Nanobody design against an RNA 2'-phosphotransferase

The starting design is a nanobody that sits with its CDR2 and CDR3 loops against a largely helical patch of an RNA 2'-phosphotransferase from an unclassified Caudoviricetes virus. All structures here are modeled, and every verdict on binding is a prediction drawn from them, not a measurement.

Target sequence, possibly one domain of the protein: MKLYHATDFDNLGKILAEGLKPSAGVIYLAESYEKALAFLSLRNVDTIVVLELEVDIEKCTESFDHNEKMFCSLFHFDTCRAWTYDKTIEVDDIDFSKARKYDRK

Starting nanobody: QVQLQESGGGLVQPGGSLRLSCAASGFTVSTYLMGWFRQAPGKEREFVAASVQKYGATNYADSVKGRFTISTDNAKNTVYLQMNSLNSGDTAVYYCAANKLLASKFRRPSAYKYWGQGTQVTVSS

The predicted pose of the binder on its target:
């Protein structure tokens, strides 16, 4: 299943070298580029990259840590579901050719 | 046009070291995805190392991590593979590869458009 992760663009080199590692125990995954971007856009990050990941959804846990109603209202989504994954996502499971860069400056 | 030429292969004793060179022409190595692959007789071409200098990144196969180092000399437009602590499992033809864009599966040979002709590395046991 294809899921999406937004992160600081400055992390891309480390992700290319080591894969996408959990931060504070988990990796947060979103349904789309736009929803992944929304989760990170409330932080003070100048340049964002959103990665497309191939993950086994059965190994993920749906997350209810975020305020879904607020995200849906603020970004005009019908839903804003998220999942967590507690292991490294290896580089072979990341489609780097489909990474999207977003400059917020 | 784009050309890649490997050199530096040879016969080496177990535990020894060797440095492979990949001289590139027709493009600038610092802006390309650069890779090293190897192929032992009867086996498929296997990923060894990759460099994406634009993002300051290198990636290594687990079997070579800590022993091999990919590097570049931009003035010579050349990519290197420093190979230390060699063992018989490292015996193969080593290929330099390149692609203009960062491919989705850069550890796979299909990610690379351009290839050198290879240089033989033999570790005698």
């Amino acid at each position: 299943m294809k899921l999406y992760h937004a992160t600081d663009f400055d992390n891309l080199g480390k992700i290319l070298a080591e894969g996408l590692k959990p931060s504070a125990g988990v990796i947060y995954l979103a349904e789309s580029y736009e929803k992944a971007l929304a989760f990170l856009s409330l932080r003070n990050v100048d340049t964002i990259v959103v990665l497309e990941l191939e993950v086994d959804i059965e190994k993920c846990t749906e997350s209810f840590d975020h305020n879904e109603k607020m995200f849906c209202s603020l970004f005009h989504f019908d839903t804003c579901r998220a999942w967590t994954y507690d292991k490294t996502i290896e580089v072979d499971d990341i489609d780097f050719s489909k990474a999207r860069k977003y400059d917020r400056k | 046009q784009v050309q890649l030429q490997e050199s530096g292969g040879g016969l080496v004793q177990p535990g020894g070291s060797l440095r492979l060179s990949c001289a590139a022409s027709g493009f600038t190595v610092s802006t390309y995805l650069m890779g090293w692959f190897r192929q032992a007789p009867g086996k498929e071409r296997e990923f060894v190392a990759a460099s994406v200098q634009k993002y300051g990144a290198t990636n290594y196969a687990d079997s070579v991590k800590g022993r091999f180092t990919i590097s570049t000399d931009n003035a010579k437009n050349t990519v290197y593979l420093q190979m230390n602590s060699l063992n018989s499992g490292d015996t193969a033809v080593y290929y330099c590869a390149a692609n203009k864009l960062l491919a989705s599966k850069f550890r796979r040979p299909s990610a690379y458009k351009y290839w050198g002709q290879g240089t033989q590395v033999t570790v005698s046991s």

Numbering runs sequentially along each chain rather than by an antibody scheme. In CDR2, Y55 lies against target F9, L12 and L16, A57 rests on target G13 and L16, and N59 hydrogen-bonds to the target backbone at L16 and A17. In CDR3, L102 and F106 together cover target L16, V91 and F96, while S104 meets target D95. K105 hydrogen-bonds to the backbone of target D92, and R107 forms a salt bridge with its side chain. Each variant is built on the running best and compared with it.

Variant 1 changes R to Y at position 107 and is computed to be strongly unfavorable. The model finds no reliable pose. Tyrosine cannot replace arginine's charge pairing with target D92, which may explain the loss.

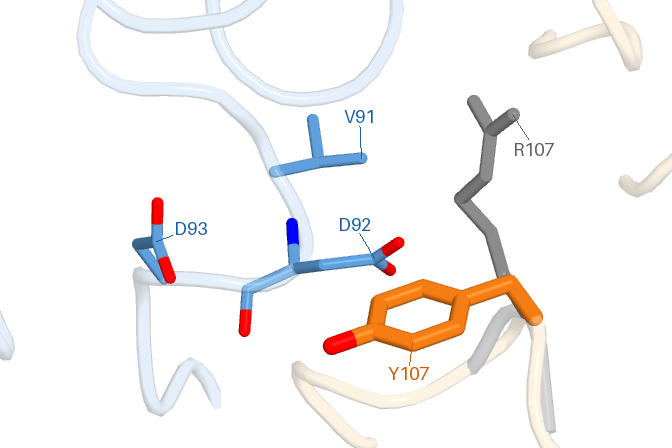
R to Y at 107 near target D92, laid onto the earlier pose, with the old side chain gray, the new one orange and target residues blue. Each close-up shows one of several predicted models, with close polar atoms joined by dashes; some don't hold up in repeat predictions, and the text doesn't count them.

Variant 2 combines L to A at position 33, Y to S at 55 and F to L at 106, and comes out far behind in the prediction. It has no dependable placement. L33, in CDR1, had no steady target contact, but the other substitutions remove aromatic rings from both sides of the hydrophobic patch, possibly leaving it underfilled.

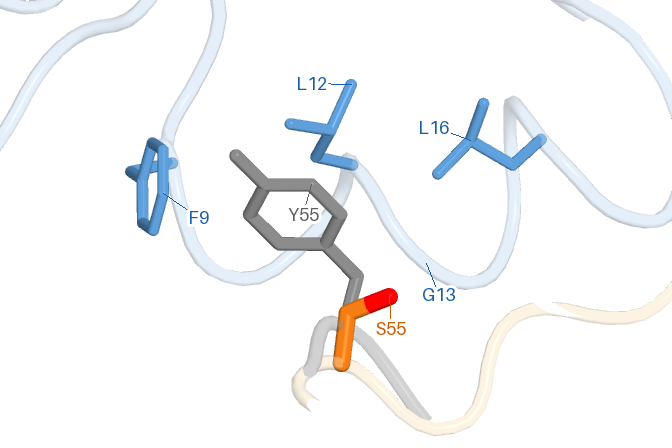
Y to S at 55, laid onto the earlier pose, with target F9, L12, G13 and L16.

Variant 3, with K to E at position 54, L to Y at 102 and A to P at 103, is much less likely to bind, by the model. Of the original residues, only L102 made substantial contact, with target L16 and F96. With no trustworthy pose, the cause cannot be assigned.

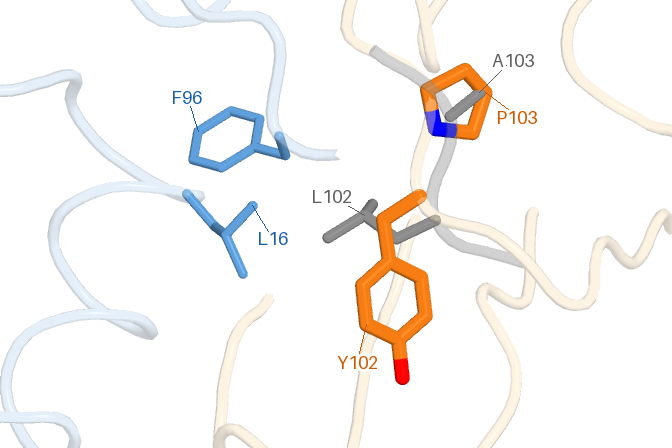
L to Y at 102 and A to P at 103, with target L16 and F96.

Variant 4 makes K to E at position 54, G to N at 56 and A to G at 57, and comes out ahead in the prediction. E54 now grazes target F9 and K101, where a negative charge should suit better than lysine. N56 brushes target G13, and G57 touches the helix more lightly than alanine did. V52 gains contact with target L16, and Y55 gains a backbone hydrogen bond to target G13. CDR2 seems better seated, though no one substitution can be credited. All three carry forward in the new running best.

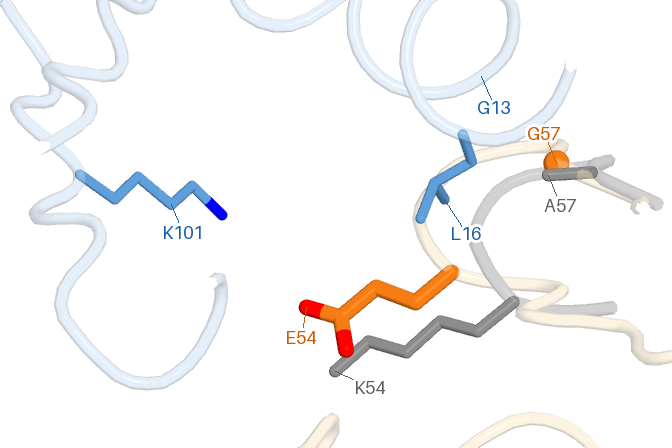
A to G at 57 and K to E at 54, with target G13, L16 and K101.

Variant 5 changes V to T at position 52, N to Y at 56 and T to E at 58, and is computed to be highly unfavorable. No pose is convincing. Threonine puts a hydroxyl where valine met the nonpolar target L16, while added bulk and charge at the lightly touching positions 56 and 58 could also disturb the fit.

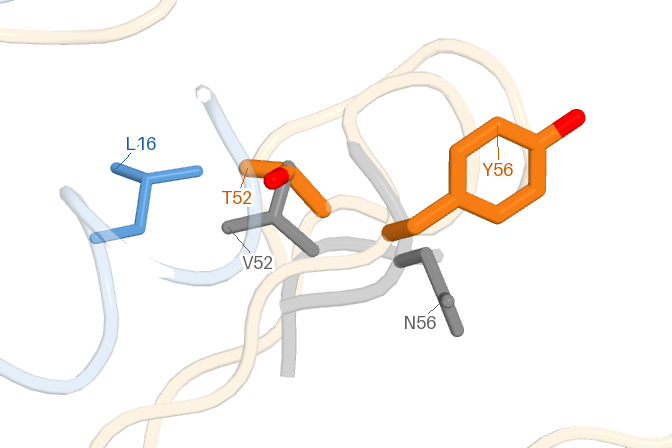
V to T at 52 and N to Y at 56, with target L16.

Variant 6, A to P at position 103 alone, is more likely to bind, by the model. Alanine had no steady contact, and proline only skims target I94, D95 and S97, but its neighbors shift. L101 meets target S97, and L102 gains a backbone hydrogen bond to target F96. Y55 trades target L16 for F96, and K105 loses a hydrogen bond to target D92. Proline may hold CDR3 in a useful shape, and it joins the running best.

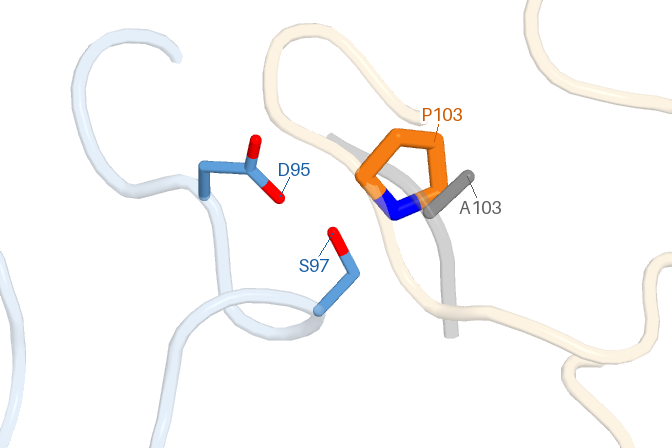
A to P at 103, with target D95 and S97.

Variant 7 changes F to L at position 106 and falls far behind in the prediction. Phenylalanine lay firmly against target L16 and V91, which leucine only grazes. Y55 also leaves target F96, and L102 leaves target L16. With these neighbors, the smaller side chain appears to loosen the hydrophobic cluster.

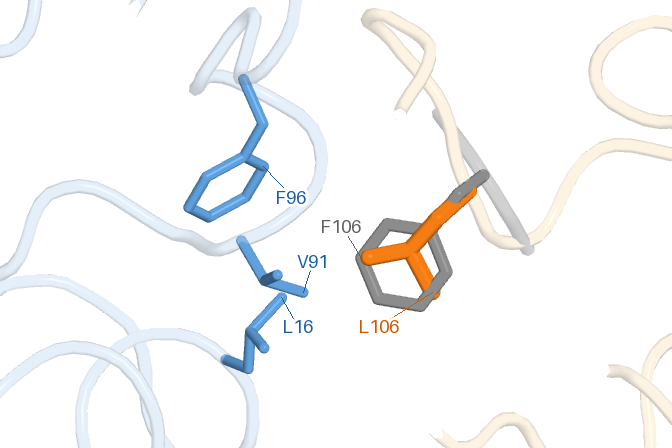
F to L at 106, with target L16, V91 and F96.

Variant 8 has N to G at position 56, G to A at 57, P to A at 103 and F to L at 106, and is computed to be very unfavorable. A57 regains target G13 and L16, A103 forms backbone hydrogen bonds with target F96 and S97, and L106 meets target V91 and F96. However, Y55 loses its bond to target G13 and its contact with target F96, both gained in earlier improvements.

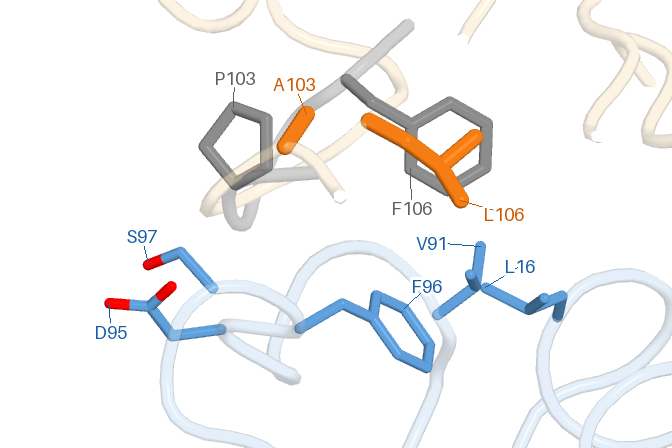
F to L at 106 and P to A at 103, with target L16, V91, F96 and S97.

Variant 9 brings N to G at position 56, T to K at 58, P to V at 103 and S to G at 110, and is far less likely to bind, by the model. The substituted positions touch the target lightly or not at all, as before. The damage may be indirect, since Y55, L101 and L102 lose their respective contacts with target F96, S97 and L16.

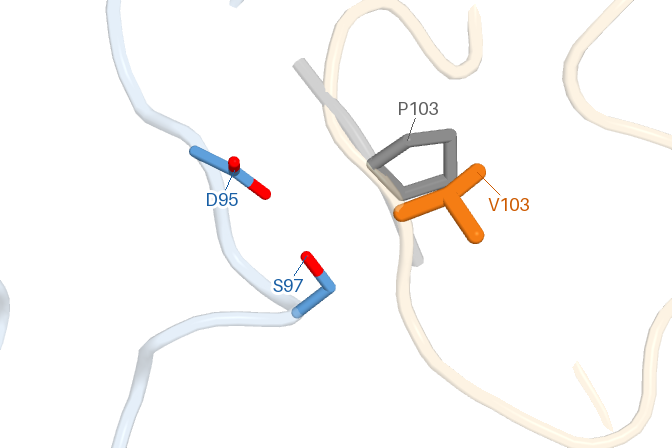
P to V at 103, with target D95 and S97.

Variant 10, P to S at position 103, comes out behind in the prediction. Serine skims target D95 and S97 much as proline did, but the same neighboring contacts disappear as in variant 9, despite new polar links from K105 and R107 to target D92. This supports a shaping role for proline.

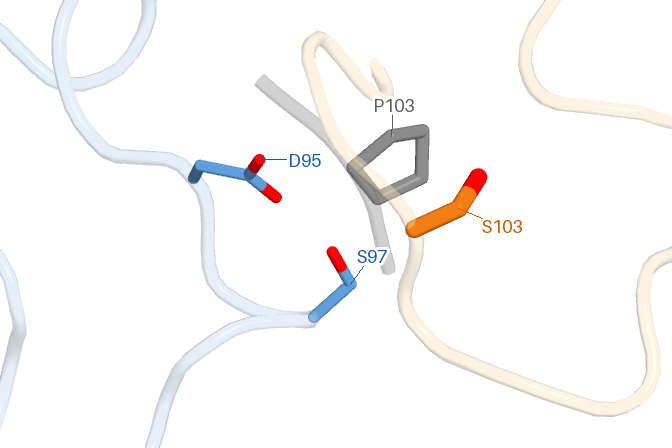
P to S at 103, with target D95 and S97.

Variant 11 changes T to D at position 31, L to Q at 101, L to I at 102 and P to V at 103, and is computed to be about level. D31 stays off the target, and Q101 gives up target S97. I102 loses target L16 but keeps its contact with target F96 and its backbone bond to target S97. V103 touches only lightly, so proline is not indispensable in this combination. The running best stays.

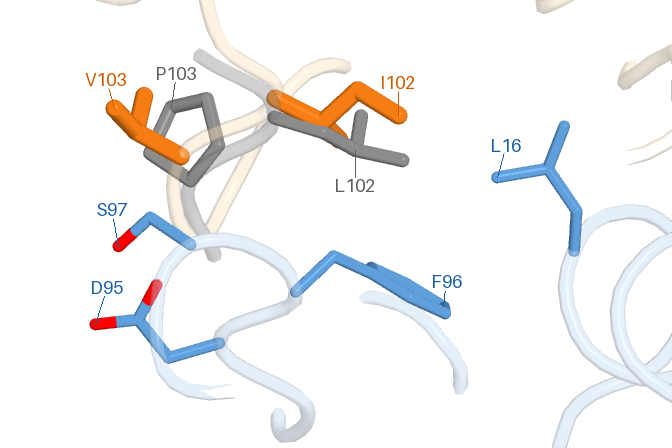
L to I at 102 and P to V at 103, with target L16, F96 and S97.

Variant 12, with N to H at position 56, N to W at 59, L to F at 102 and S to K at 104, lands far behind in the prediction. The model cannot place it reliably. Every side chain grows, and tryptophan replaces the asparagine that bonded to the backbone of target L16, so crowding and lost hydrogen bonding are both plausible.

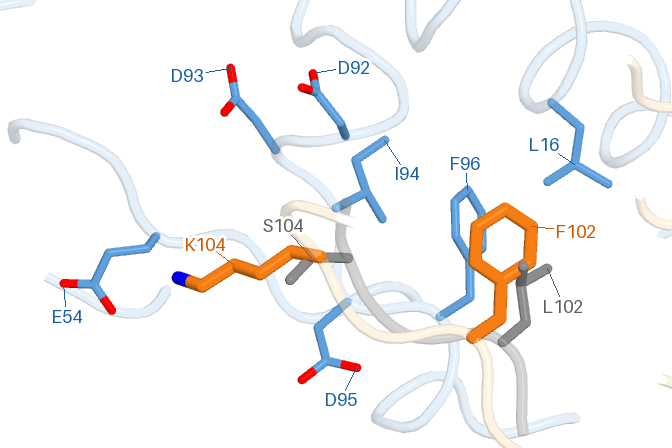
L to F at 102 and S to K at 104, with target L16, D95 and F96.

Variant 13 changes G to S at position 57 and is less likely to bind, by the model. Serine lies closer against target G13 and L16 and hydrogen-bonds to the backbone of target G13 and A17. Yet Y55 loses its own bond to target G13 and its contact with target F96. Even a small side chain here seems to displace the loop.

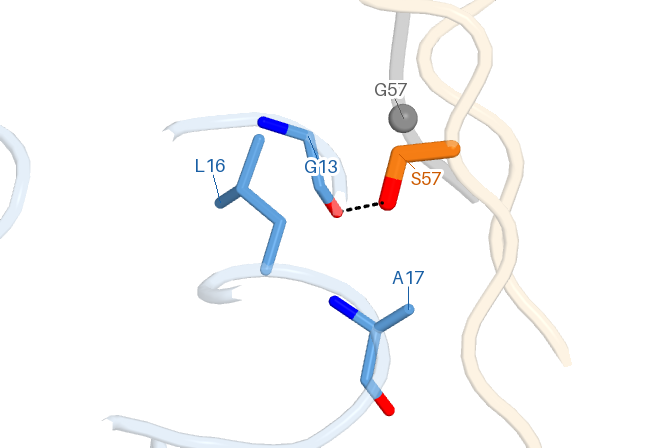
G to S at 57, with target G13, L16 and A17.

Variant 14 combines Y to S at position 55, L to Y at 102 and S to G at 110, and is computed to be strongly unfavorable. S55 keeps target F9 and L12 but loses target F96 and the bond to G13. Y102 leaves target L16 and F96 for target K101, while position 110 stays out of contact. Neither 55 nor 102 now covers target F96, a likely cost.

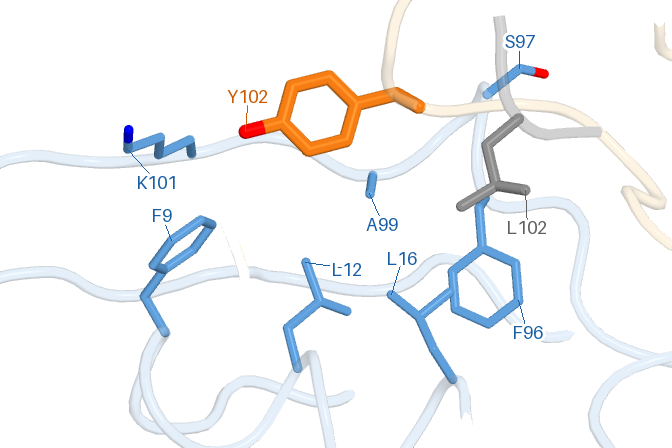
L to Y at 102, with target L12, L16, F96 and K101.

Variant 15 makes N to K at position 56, G to N at 57, L to G at 102 and K to R at 105, and is much less likely to bind, by the model. No credible pose emerges. Glycine removes the side chain that covered target L16 and F96, and asparagine may crowd the helix at 57, but these effects cannot be separated.

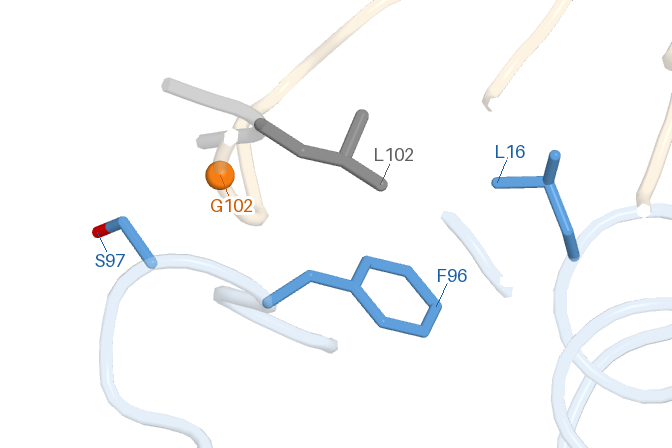
L to G at 102, laid onto the earlier pose, with target L16, F96 and S97.

Variant 16, Y to S at position 55 alone, comes out far behind in the prediction. Serine retains target F9, L12 and the backbone bond to G13 but cannot reach target F96. L102 also loses target L16 and its backbone bond to F96. Although F106 picks up target F96, the space left by the tyrosine ring probably goes unfilled.

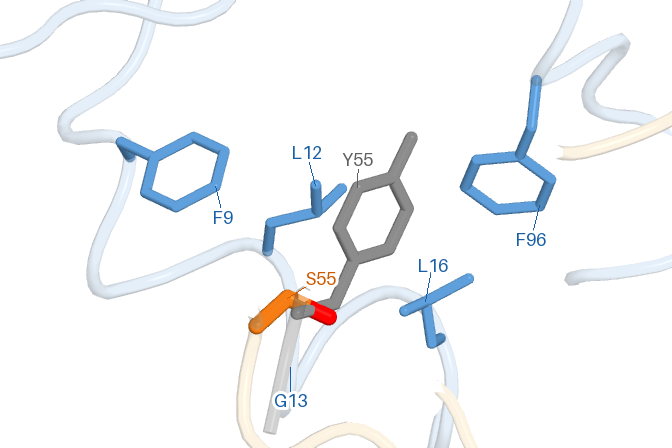
Y to S at 55, with target F9, L12, G13 and F96.

Variant 17 combines L to A at position 33, Y to S at 55, L to Y at 102 and F to L at 106, and comes out ahead in the prediction. S55 again keeps target F9, L12 and G13, but Y102 now lies against target L12 and F96, both formerly covered by Y55. L106 holds target L16 and V91 as phenylalanine did. Y102 lacks leucine's backbone bonds, but S104 forms one with target F96, and E54 settles against target F9.

The tyrosine ring seems to have passed from CDR2 to CDR3. Since Y102 sat differently in variant 14, the smaller A33 and L106 may make room for it, although A33 makes no steady target contact and its role is not isolated. All four substitutions are kept.

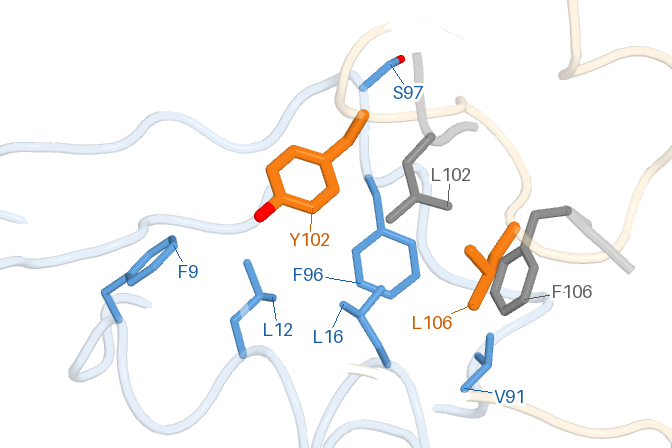
L to Y at 102 and F to L at 106, with target L12, L16, V91 and F96.

Variant 17 is the best design overall, with a confidently modeled interface and predicted binding far ahead of the start.

Final nanobody: QVQLQESGGGLVQPGGSLRLSCAASGFTVSTYAMGWFRQAPGKEREFVAASVQESNGTNYADSVKGRFTISTDNAKNTVYLQMNSLNSGDTAVYYCAANKLYPSKLRRPSAYKYWGQGTQVTVSS

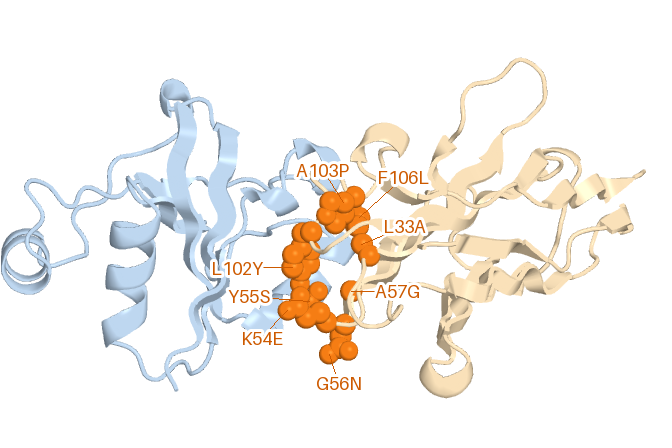
The final complex, with the target pale blue, the nanobody pale orange and side chains that differ from the start as orange spheres.

The predictions favor a binder that fills the hydrophobic patch of target F9, L12, L16, V91 and F96, with positions 55, 102 and 106 chosen together. Either Y55 with L102 and F106 can do this or, better, S55 with Y102 and L106 alongside A33. V52 adds nonpolar contact with target L16. Around the patch, the model favors glycine at 57, asparagine at 59 to bond to the helix backbone, and P103 and S104 to pair with the target backbone at S97 and F96. The final charges are complementary, with E54 paired to target K101, and K105 and R107 engaging target D92.

The predictions argue against shrinking 55 or 106 in isolation, putting serine at 57 or 103, and trading the charge at 107 for an aromatic ring. A substitution that is unfavorable alone can still belong in a combination that keeps the patch filled.